A phenylalanine on a helix of the target, a DUF424 family protein from Desulfurococcaceae, stands beside a stretch of β-strands rich in nonpolar side chains. An 83-residue helical minibinder is modelled lying across this surface.

Target sequence: MGSRVRVYVKRYEVQGEVVVAACDEDVLGLRLVDQEANVVLDIDPRFYKGDLVDIEKAVEVLSNATIGNIAGENIVRIAIDRGLVHPEAVLRVKGVPVAMFTRI

Starting binder: EEEKLTKKEIFKELKKLIQELAKEYKEKGEEGDEILNILFNMAQNLLFNLILILEDDEEDEIEEVKREIKILKKLFEKKLKEQ

Structure prediction before any mutation:
């Protein structure tokens, strides 16, 4: 258990959806470009920078999301462990994982 | 002013596309798929843009997002047919 791992979590209630954006503390603000794969991961604070919480609280918030968007090794790993994200449904850009998931 | 009903439909369509993309990753698990990665990245960018448009009351830009979702949907359907 990473007791010092912290995650930014931002929650949006829009049009009947609960959208939660979360990212590990250490990836906020990164713009990762993989020109060969033609993907850009922009961990933009406007979308991701909400409350800075411990990872257990972040998972609790994500468990209530109808749409989740997460970036970073720690939050993606625990989301997989908790069954929110399928391990194969993870895009990696320059070694940083990103995943999206949906719920009813 | 008459566009209020389309916002909810836009979110539902994007949510459905995200769900279908994740399902396709699960079903294709043996291959690196550059096209699927690009489509997933497009969906991610669209979700971000849609949230910002609605948070900032930039509703005149919603039609552009609708067009991009239609493009994403068409590209995804083409990808599924060509495998």
């Amino acid at each position: 258990m990473g007791s010092r791992v912290r995650v930014y979590v931002k929650r949006y209630e829009v049009q009947g959806e609960v959208v939660v954006a979360a990212c590990d503390e250490d990836v906020l603000g990164l713009r990762l470009v993989d020109q060969e794969a033609n993907v850009v991961l922009d961990i933009d604070p406007r979308f991701y920078k909400g409350d800075l919480v411990d990872i257990e609280k972040a998972v609790e918030v994500l468990s209530n999301a109808t749409i989740g968007n997460i970036a970073g090794e720690n939050i993606v790993r625990i989301a997989i462990d908790r069954g929110l994200v399928h391990p194969e449904a993870v895009l990696r850009v320059k070694g940083v994982p990103v995943a999206m998931f949906t719920r009813i | 002013e008459e566009e209020k009903l389309t916002k909810k439909e836009i979110f539902k369509e994007l949510k459905k596309l995200i769900q279908e993309l994740a399902k396709e990753y699960k079903e294709k698990g043996e291959e690196g798929d550059e096209i699927l990665n690009i489509l997933f990245n497009m969906a991610q960018n669209l979700l971000f843009n849609l949230i910002l448009i609605l948070e900032d009351d930039e509703e005149d830009e919603i039609e552009e997002v609708k067009r991009e979702i239609k493009i994403l949907k068409k590209l995804f359907e083409k990808k599924l047919k060509e495998q």

Every structure and outcome here comes from computation, not from measurement. Each design adds mutations to the running best, initially the starting binder, and is compared with it.

## Design 1

In the binder, K8 grazes target Q15, K26 touches target H86, and L47 packs against target V19, F47 and I67. After K8R/K26F/L47Q, is the binder predicted to bind more or less avidly?

Result: Far less avidly, the prediction says, and no reliable pose emerges. Placing a polar amide against a hydrophobic patch makes L47Q a plausible culprit, though it is not tested alone.

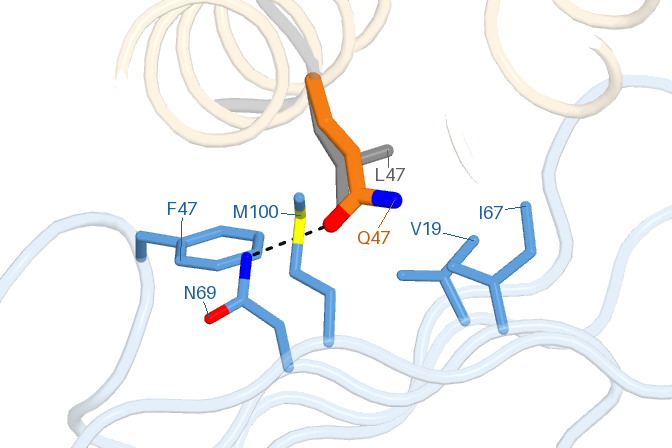
L47Q near target V19, F47 and I67, with the old side chain in gray, the new one in orange and target residues in blue. Each close-up shows one of several predicted models, with close polar atoms joined by dashes; the text goes by what most predictions agree on, which may be fewer bonds.

## Design 2

Binder I18 rests on target M100 and T102, binder F48 on target D44 and F47, and binder E55 on target Y12. Does I18V/F48T/E55K disrupt the modelled association?

Result: Yes, association is predicted to suffer. V18 keeps the same partners, T48 retains only target F47, and K55 lies near target K10. Repulsion between the lysines and reduced nonpolar bulk may both contribute.

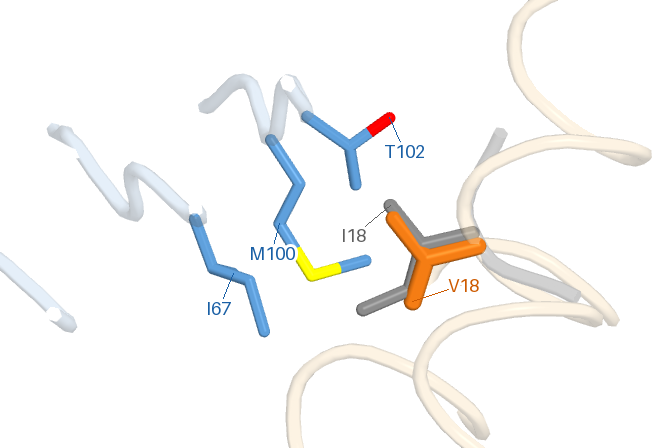
I18V beside target I67, M100 and T102.

## Design 3

Binder K15 forms a salt bridge with target E17, hydrogen-bonds to the backbone of target R103, and packs on target T66, I67 and T102. Binder I18 touches target M100 and T102, and binder K26 touches target H86. Would K15F/I18N/K26T be expected to lose grip?

Result: Yes, its predicted grip loosens sharply, leaving no dependable pose. Phenylalanine cannot make lysine's polar bonds, and asparagine is a poor partner for methionine, so either could be responsible.

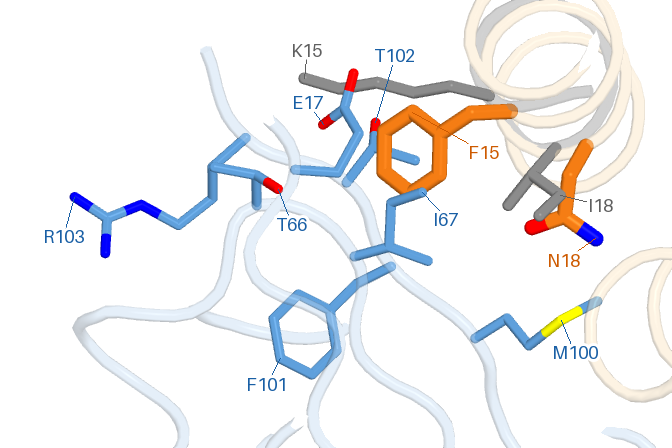
K15F/I18N laid onto the earlier design's pose, near target E17, M100, T102 and R103.

## Design 4

Binder K26 meets target H86, binder N37 meets target L91, and binder F40 spans target L91, A99 and M100. Could K26A/N37V/F40L weaken the predicted interaction?

Result: Yes, it likely does. A26 touches target E88 and A89 instead, while V37 and L40 both contact target L91. Leucine no longer reaches target A99 or M100, suggesting that the larger ring fills this space better.

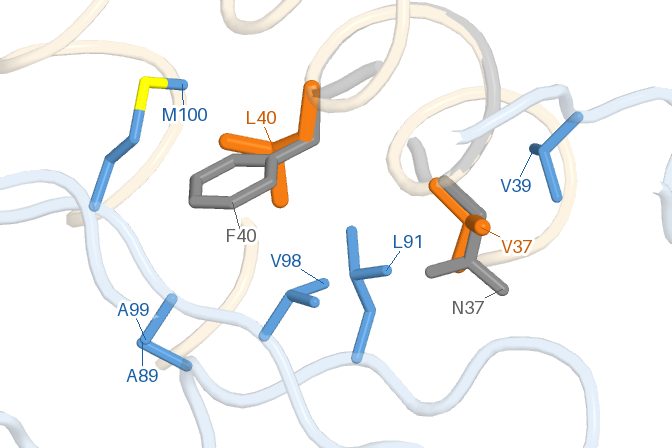
F40L and N37V beside target L91, A99 and M100.

## Design 5

On the binder's first helix, K7 touches target Q15, and Y25 lies against target E88 and A89. After K7A/Y25M, is binding predicted to be more or less avid?

Result: More avid, it seems from the model, and this becomes the running best. A7 still touches target Q15, and M25 keeps only target A89. Binder K4 now reaches target Q15 and binder F11 reaches target I67, although binder E30 comes near the like-charged target E88. These mixed changes do not clearly explain the gain.

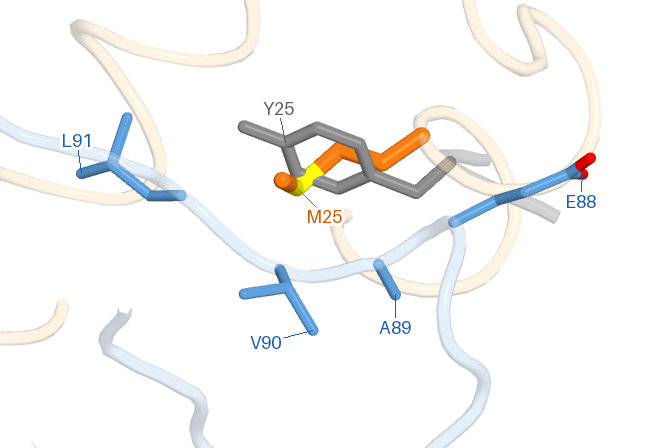
Y25M beside target E88, A89 and L91.

## Design 6

Binder M25 touches target A89, binder G29 in a loop skims target E88, and binder L47 sits against target V19, F47, I67 and N69. Does M25V/G29K/L47M disrupt the computed association?

Result: Yes, severe disruption is predicted. Yet V25 touches target A89 and L91, K29 forms a salt bridge with target E88, and M47 keeps leucine's partners. Binder N37 does slip from target L91 to V39, but the contacts hardly account for so large a loss.

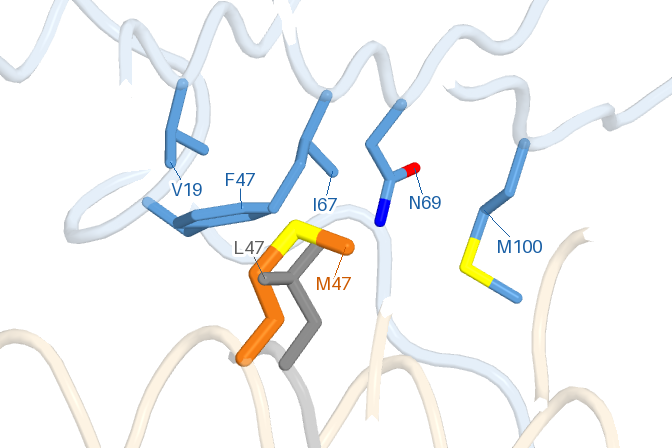
L47M among target V19, F47, I67 and N69.

## Design 7

Binder K4, near the N-terminus, packs on target Q15, and binder M25 on target A89. If K4Q/M25V were made, would the modelled grip loosen?

Result: Yes, it is predicted to loosen greatly. Q4 only brushes target Q15, V25 stays on target A89, and binder N37 again moves from target L91 to V39. M25V is common to this design and the previous one, making it a suspect: a short, β-branched side chain may suit this helical position poorly.

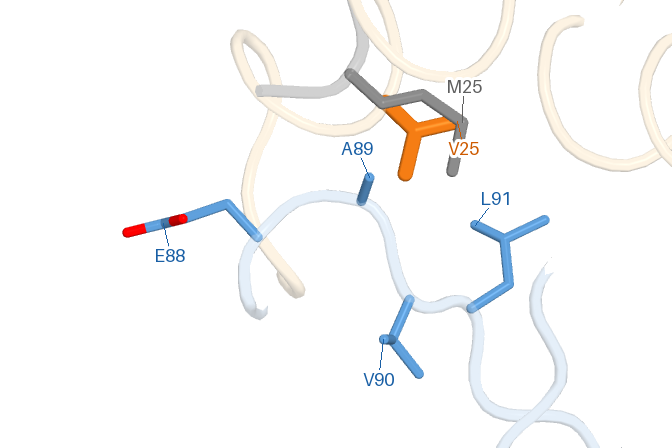
M25V beside target E88, A89 and L91.

## Design 8

Binder E30 lies near target E88. Binder N41 touches target V39 and hydrogen-bonds to the backbone of target V40, while binder L47 occupies the patch around target V19, F47 and I67. Could E30D/N41M/L47D weaken the modelled interaction?

Result: Yes, it is expected to weaken drastically, and no trustworthy pose is found. Burying aspartate against nonpolar residues is probably costly, and methionine's side chain cannot replace the hydrogen bond of binder N41.

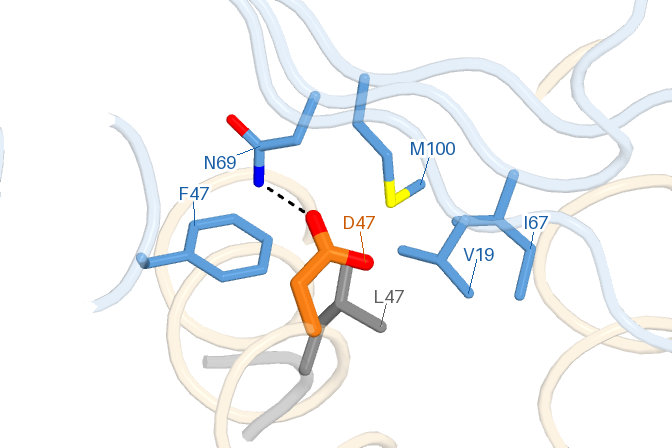
L47D near target V19, F47, I67 and N69.

## Design 9

On the binder's second helix, N37 touches target L91, and Q44 packs on target V98 and M100. After N37M/Q44T, is the binder predicted to bind more or less avidly?

Result: Much less avidly, by prediction. M37 moves to target A89 and V90, while T44 keeps target M100 and hydrogen-bonds to target N69. The pose shifts, and binder K4 and A7 leave target Q15. Lengthening one side chain while shortening the other may seat the binder less well.

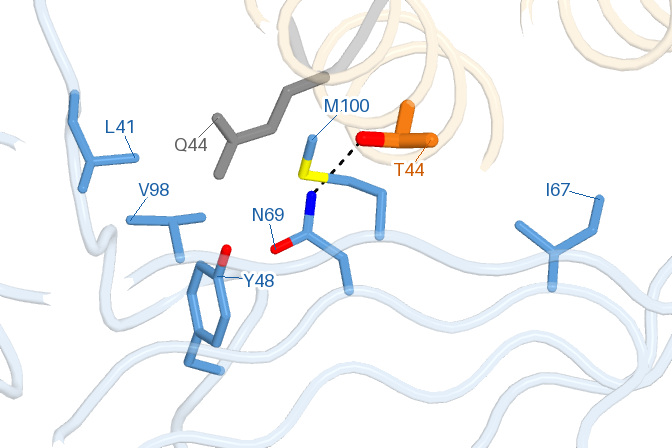
Q44T beside target Y48, N69, V98 and M100.

## Design 10

Binder K15 pairs with target E17, bonds to the backbone of target R103 and packs on target I67 and T102. Binder K26 touches target H86. Does K15N/K26Y disrupt the predicted association?

Result: Yes, the computed association is badly disrupted, with no credible pose. Short, neutral asparagine probably cannot sustain lysine's network, although a cost from tyrosine cannot be excluded.

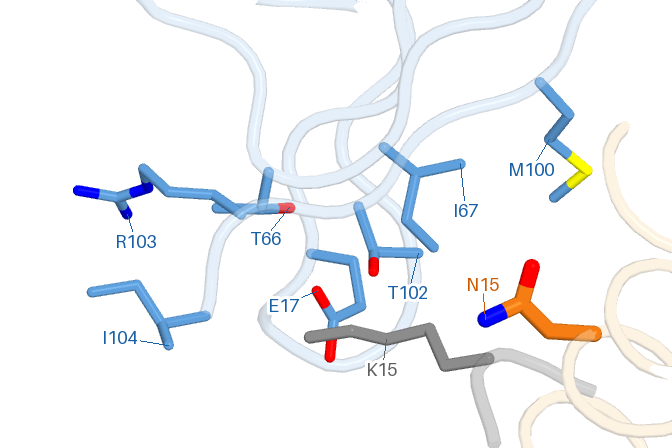
K15N near target E17, I67, T102 and R103.

## Design 11

Binder F11 covers target V14, Q15, E17 and I67, and binder I51 touches target Y12, V19 and F47. Binder D56 has no stable partner. Would F11M/I51T/D56E be expected to lose grip?

Result: No, its predicted grip tightens, making it the running best. M11 touches target E17, T51 keeps isoleucine's partners, and E56 forms a salt bridge with target R46. Glutamate's extra reach may help, but the three mutations cannot be separated.

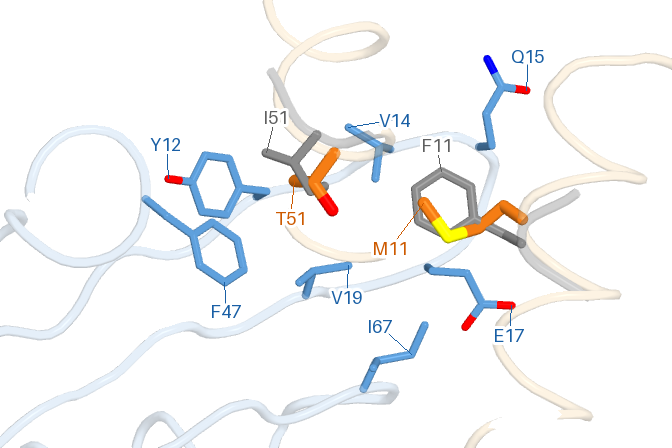
F11M and I51T near target Y12, E17, V19 and F47.

## Design 12

Binder K26 touches target H86, whereas binder E1 and I53 make no lasting contact with the target. Could E1S/K26A/I53A weaken the modelled interaction?

Result: Unlikely; it is predicted to strengthen, and this is the new running best. A26 still touches target H86, S1 and A53 remain without partners, and binder F40 regains a contact with target L91 lost in Design 11. The contacts leave the cause uncertain, but K26A now looks less likely to explain the loss in Design 4.

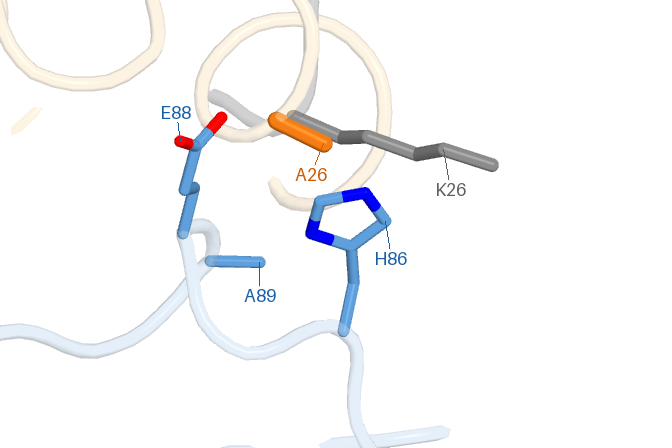
K26A beside target H86, E88 and A89.

## Design 13

Binder E34 has no steady partner, binder N45 grazes target V40, and binder F48 lies on target D44 and F47. After E34D/N45D/F48I, is predicted binding more or less avid?

Result: Apparently neither; modelled binding looks about the same, so the running best stands. D34 and D45 stay peripheral. I48 keeps only target F47, which binder L52 now also touches, so aliphatic packing may suffice here.

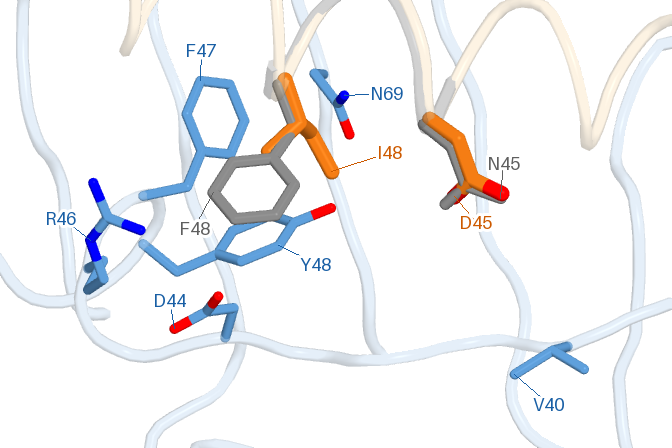
F48I and N45D near target V40, D44 and F47.

## Design 14

Binder A26 touches target H86, binder I38 touches target N38, and binder L47 packs among target V19, F47, I67 and N69. Does A26H/I38W/L47K disrupt the modelled association?

Result: Yes, heavy disruption is predicted, and no convincing pose remains. Tryptophan might crowd the target, but the pattern points to L47K: every design with a polar or charged residue at binder position 47 has lost its pose.

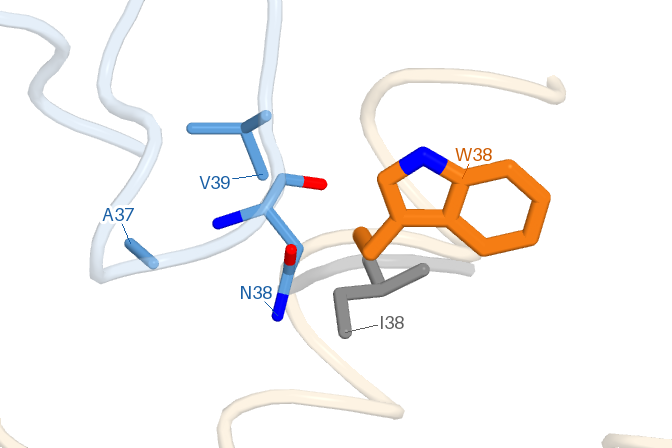
I38W laid onto the earlier design's pose, beside target A37, N38 and V39.

## Design 15

Binder N45 skims target V40, binder F48 contacts target D44 and F47, and binder L52 contacts target Y12 and R46. If N45D/F48I/L52M were made, would its computed grip loosen?

Result: No, its predicted grip stays much the same, and the mutations are not kept. D45 still skims target V40, I48 touches target F47, and M52 meets target R46 and F47. Nonpolar cover of that ring seems achievable in several ways.

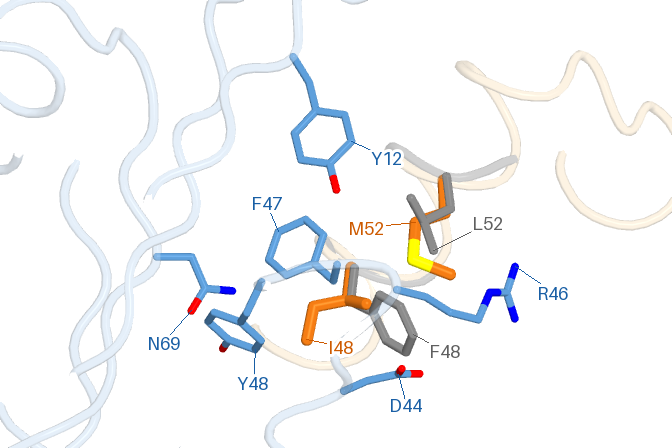
F48I and L52M near target Y12, R46 and F47.

## Design 16

Binder K15 bonds to target E17 and the R103 backbone while packing on target T66, I67 and T102. Binder T51 touches target Y12 and F47. Could K15R/T51F weaken the predicted interaction?

Result: Yes, it likely weakens it. R15 preserves both polar bonds but loses target T66, and F51 adds target V14 and V19. Meanwhile, binder L47 leaves target I67 and binder L52 leaves target Y12, suggesting that the added bulk displaces neighbouring side chains.

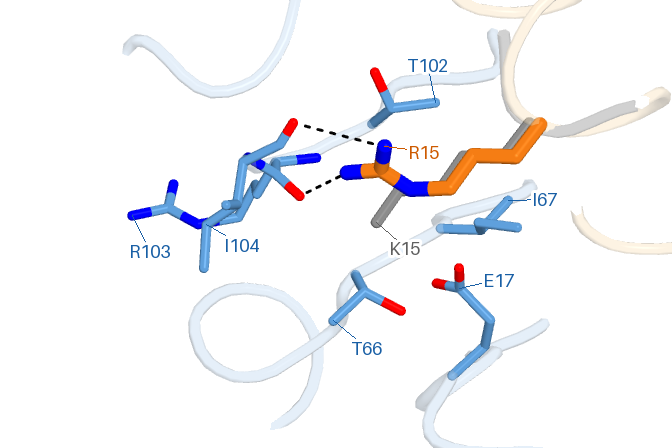
K15R beside target E17, T66, I67, T102 and R103.

## Design 17

Binder F48 rests on target D44 and F47, and binder L54 on target V14 and Q15. Binder E61, on the third helix, has no steady target contact. After F48I/L54V/E61K, is modelled binding more or less avid?

Result: Apparently neither; predicted binding is little changed, and the running best remains. I48 again holds target F47, V54 keeps leucine's partners, and K61 gains none. The hydrophobic contacts that matter probably survive.

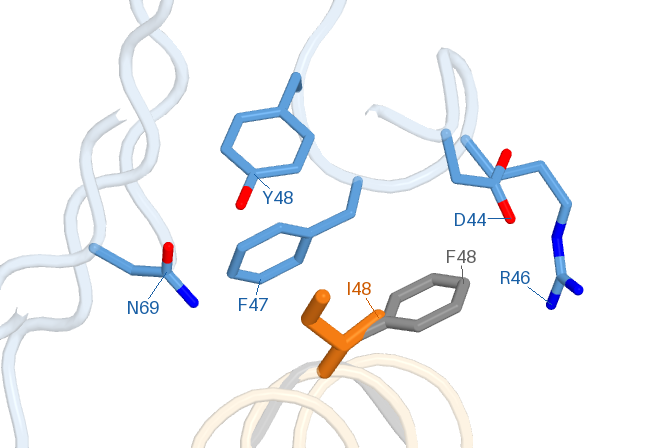
F48I near target D44, R46 and F47.

## Design 18

Binder K8 packs on target Q15, with a backbone hydrogen bond to it. Binder Q44 hydrogen-bonds to target Y48 and touches target V98 and M100, and binder L47 meets target V19, F47, I67 and N69. Does K8Y/Q44M/L47I disrupt the computed association?

Result: No, predicted association is essentially unaffected, and the running best is retained. Y8 keeps both interactions with target Q15. M44 trades the hydrogen bond for packing on target L41, and I47 keeps target V19 and I67. Both are nonpolar, which may be enough on this hydrophobic surface.

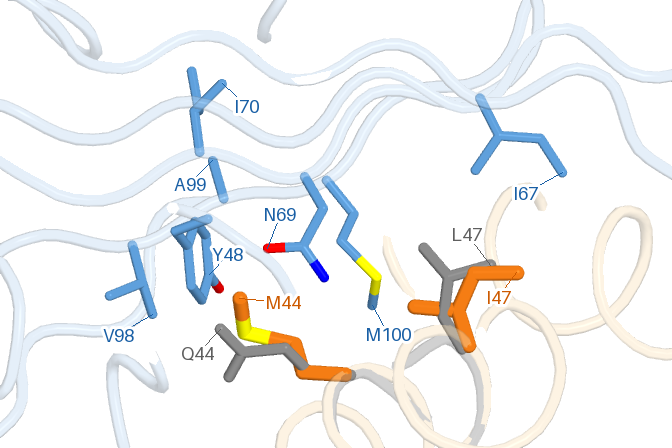
Q44M and L47I near target Y48, I67, V98 and M100.

## What the target wants

The overall best is Design 12, which carries E1S/K7A/F11M/Y25M/K26A/I51T/I53A/D56E. Its interface is confidently modelled, and it is predicted to bind far better than the starting binder.

Final binder: SEEKLTAKEIMKELKKLIQELAKEMAEKGEEGDEILNILFNMAQNLLFNLTLALEEDEEDEIEEVKREIKILKKLFEKKLKEQ

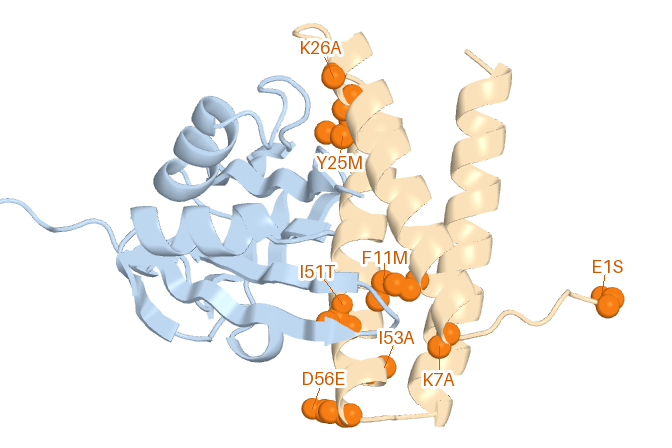
The final complex, with the target in pale blue, the binder in pale orange and side chains that differ from the start as orange spheres.

Because mutations always come in groups, preferences at single positions are inferences. The predictions favor a hydrophobic centre, with leucine or isoleucine at binder position 47 facing target V19 and I67. Around it, they favor binder F40 and I18 against target M100, glutamine or methionine at binder position 44, and phenylalanine or isoleucine at binder position 48 against target F47.

The main polar anchor appears to be binder K15, which reaches both target E17 and the R103 backbone. Binder N41 adds a hydrogen bond to the backbone of target V40. At the edges, the predictions favor methionine at binder position 25 and accept alanine at binder positions 7 and 26. Binder E56 can pair with target R46, though not consistently.

Above all, the predictions argue against polar or charged side chains at binder position 47 and against removing the positive charge at binder position 15. More tentatively, they disfavor valine at binder position 25, a smaller residue at 40, a bulky ring at 51, and lysine at 55 near target K10.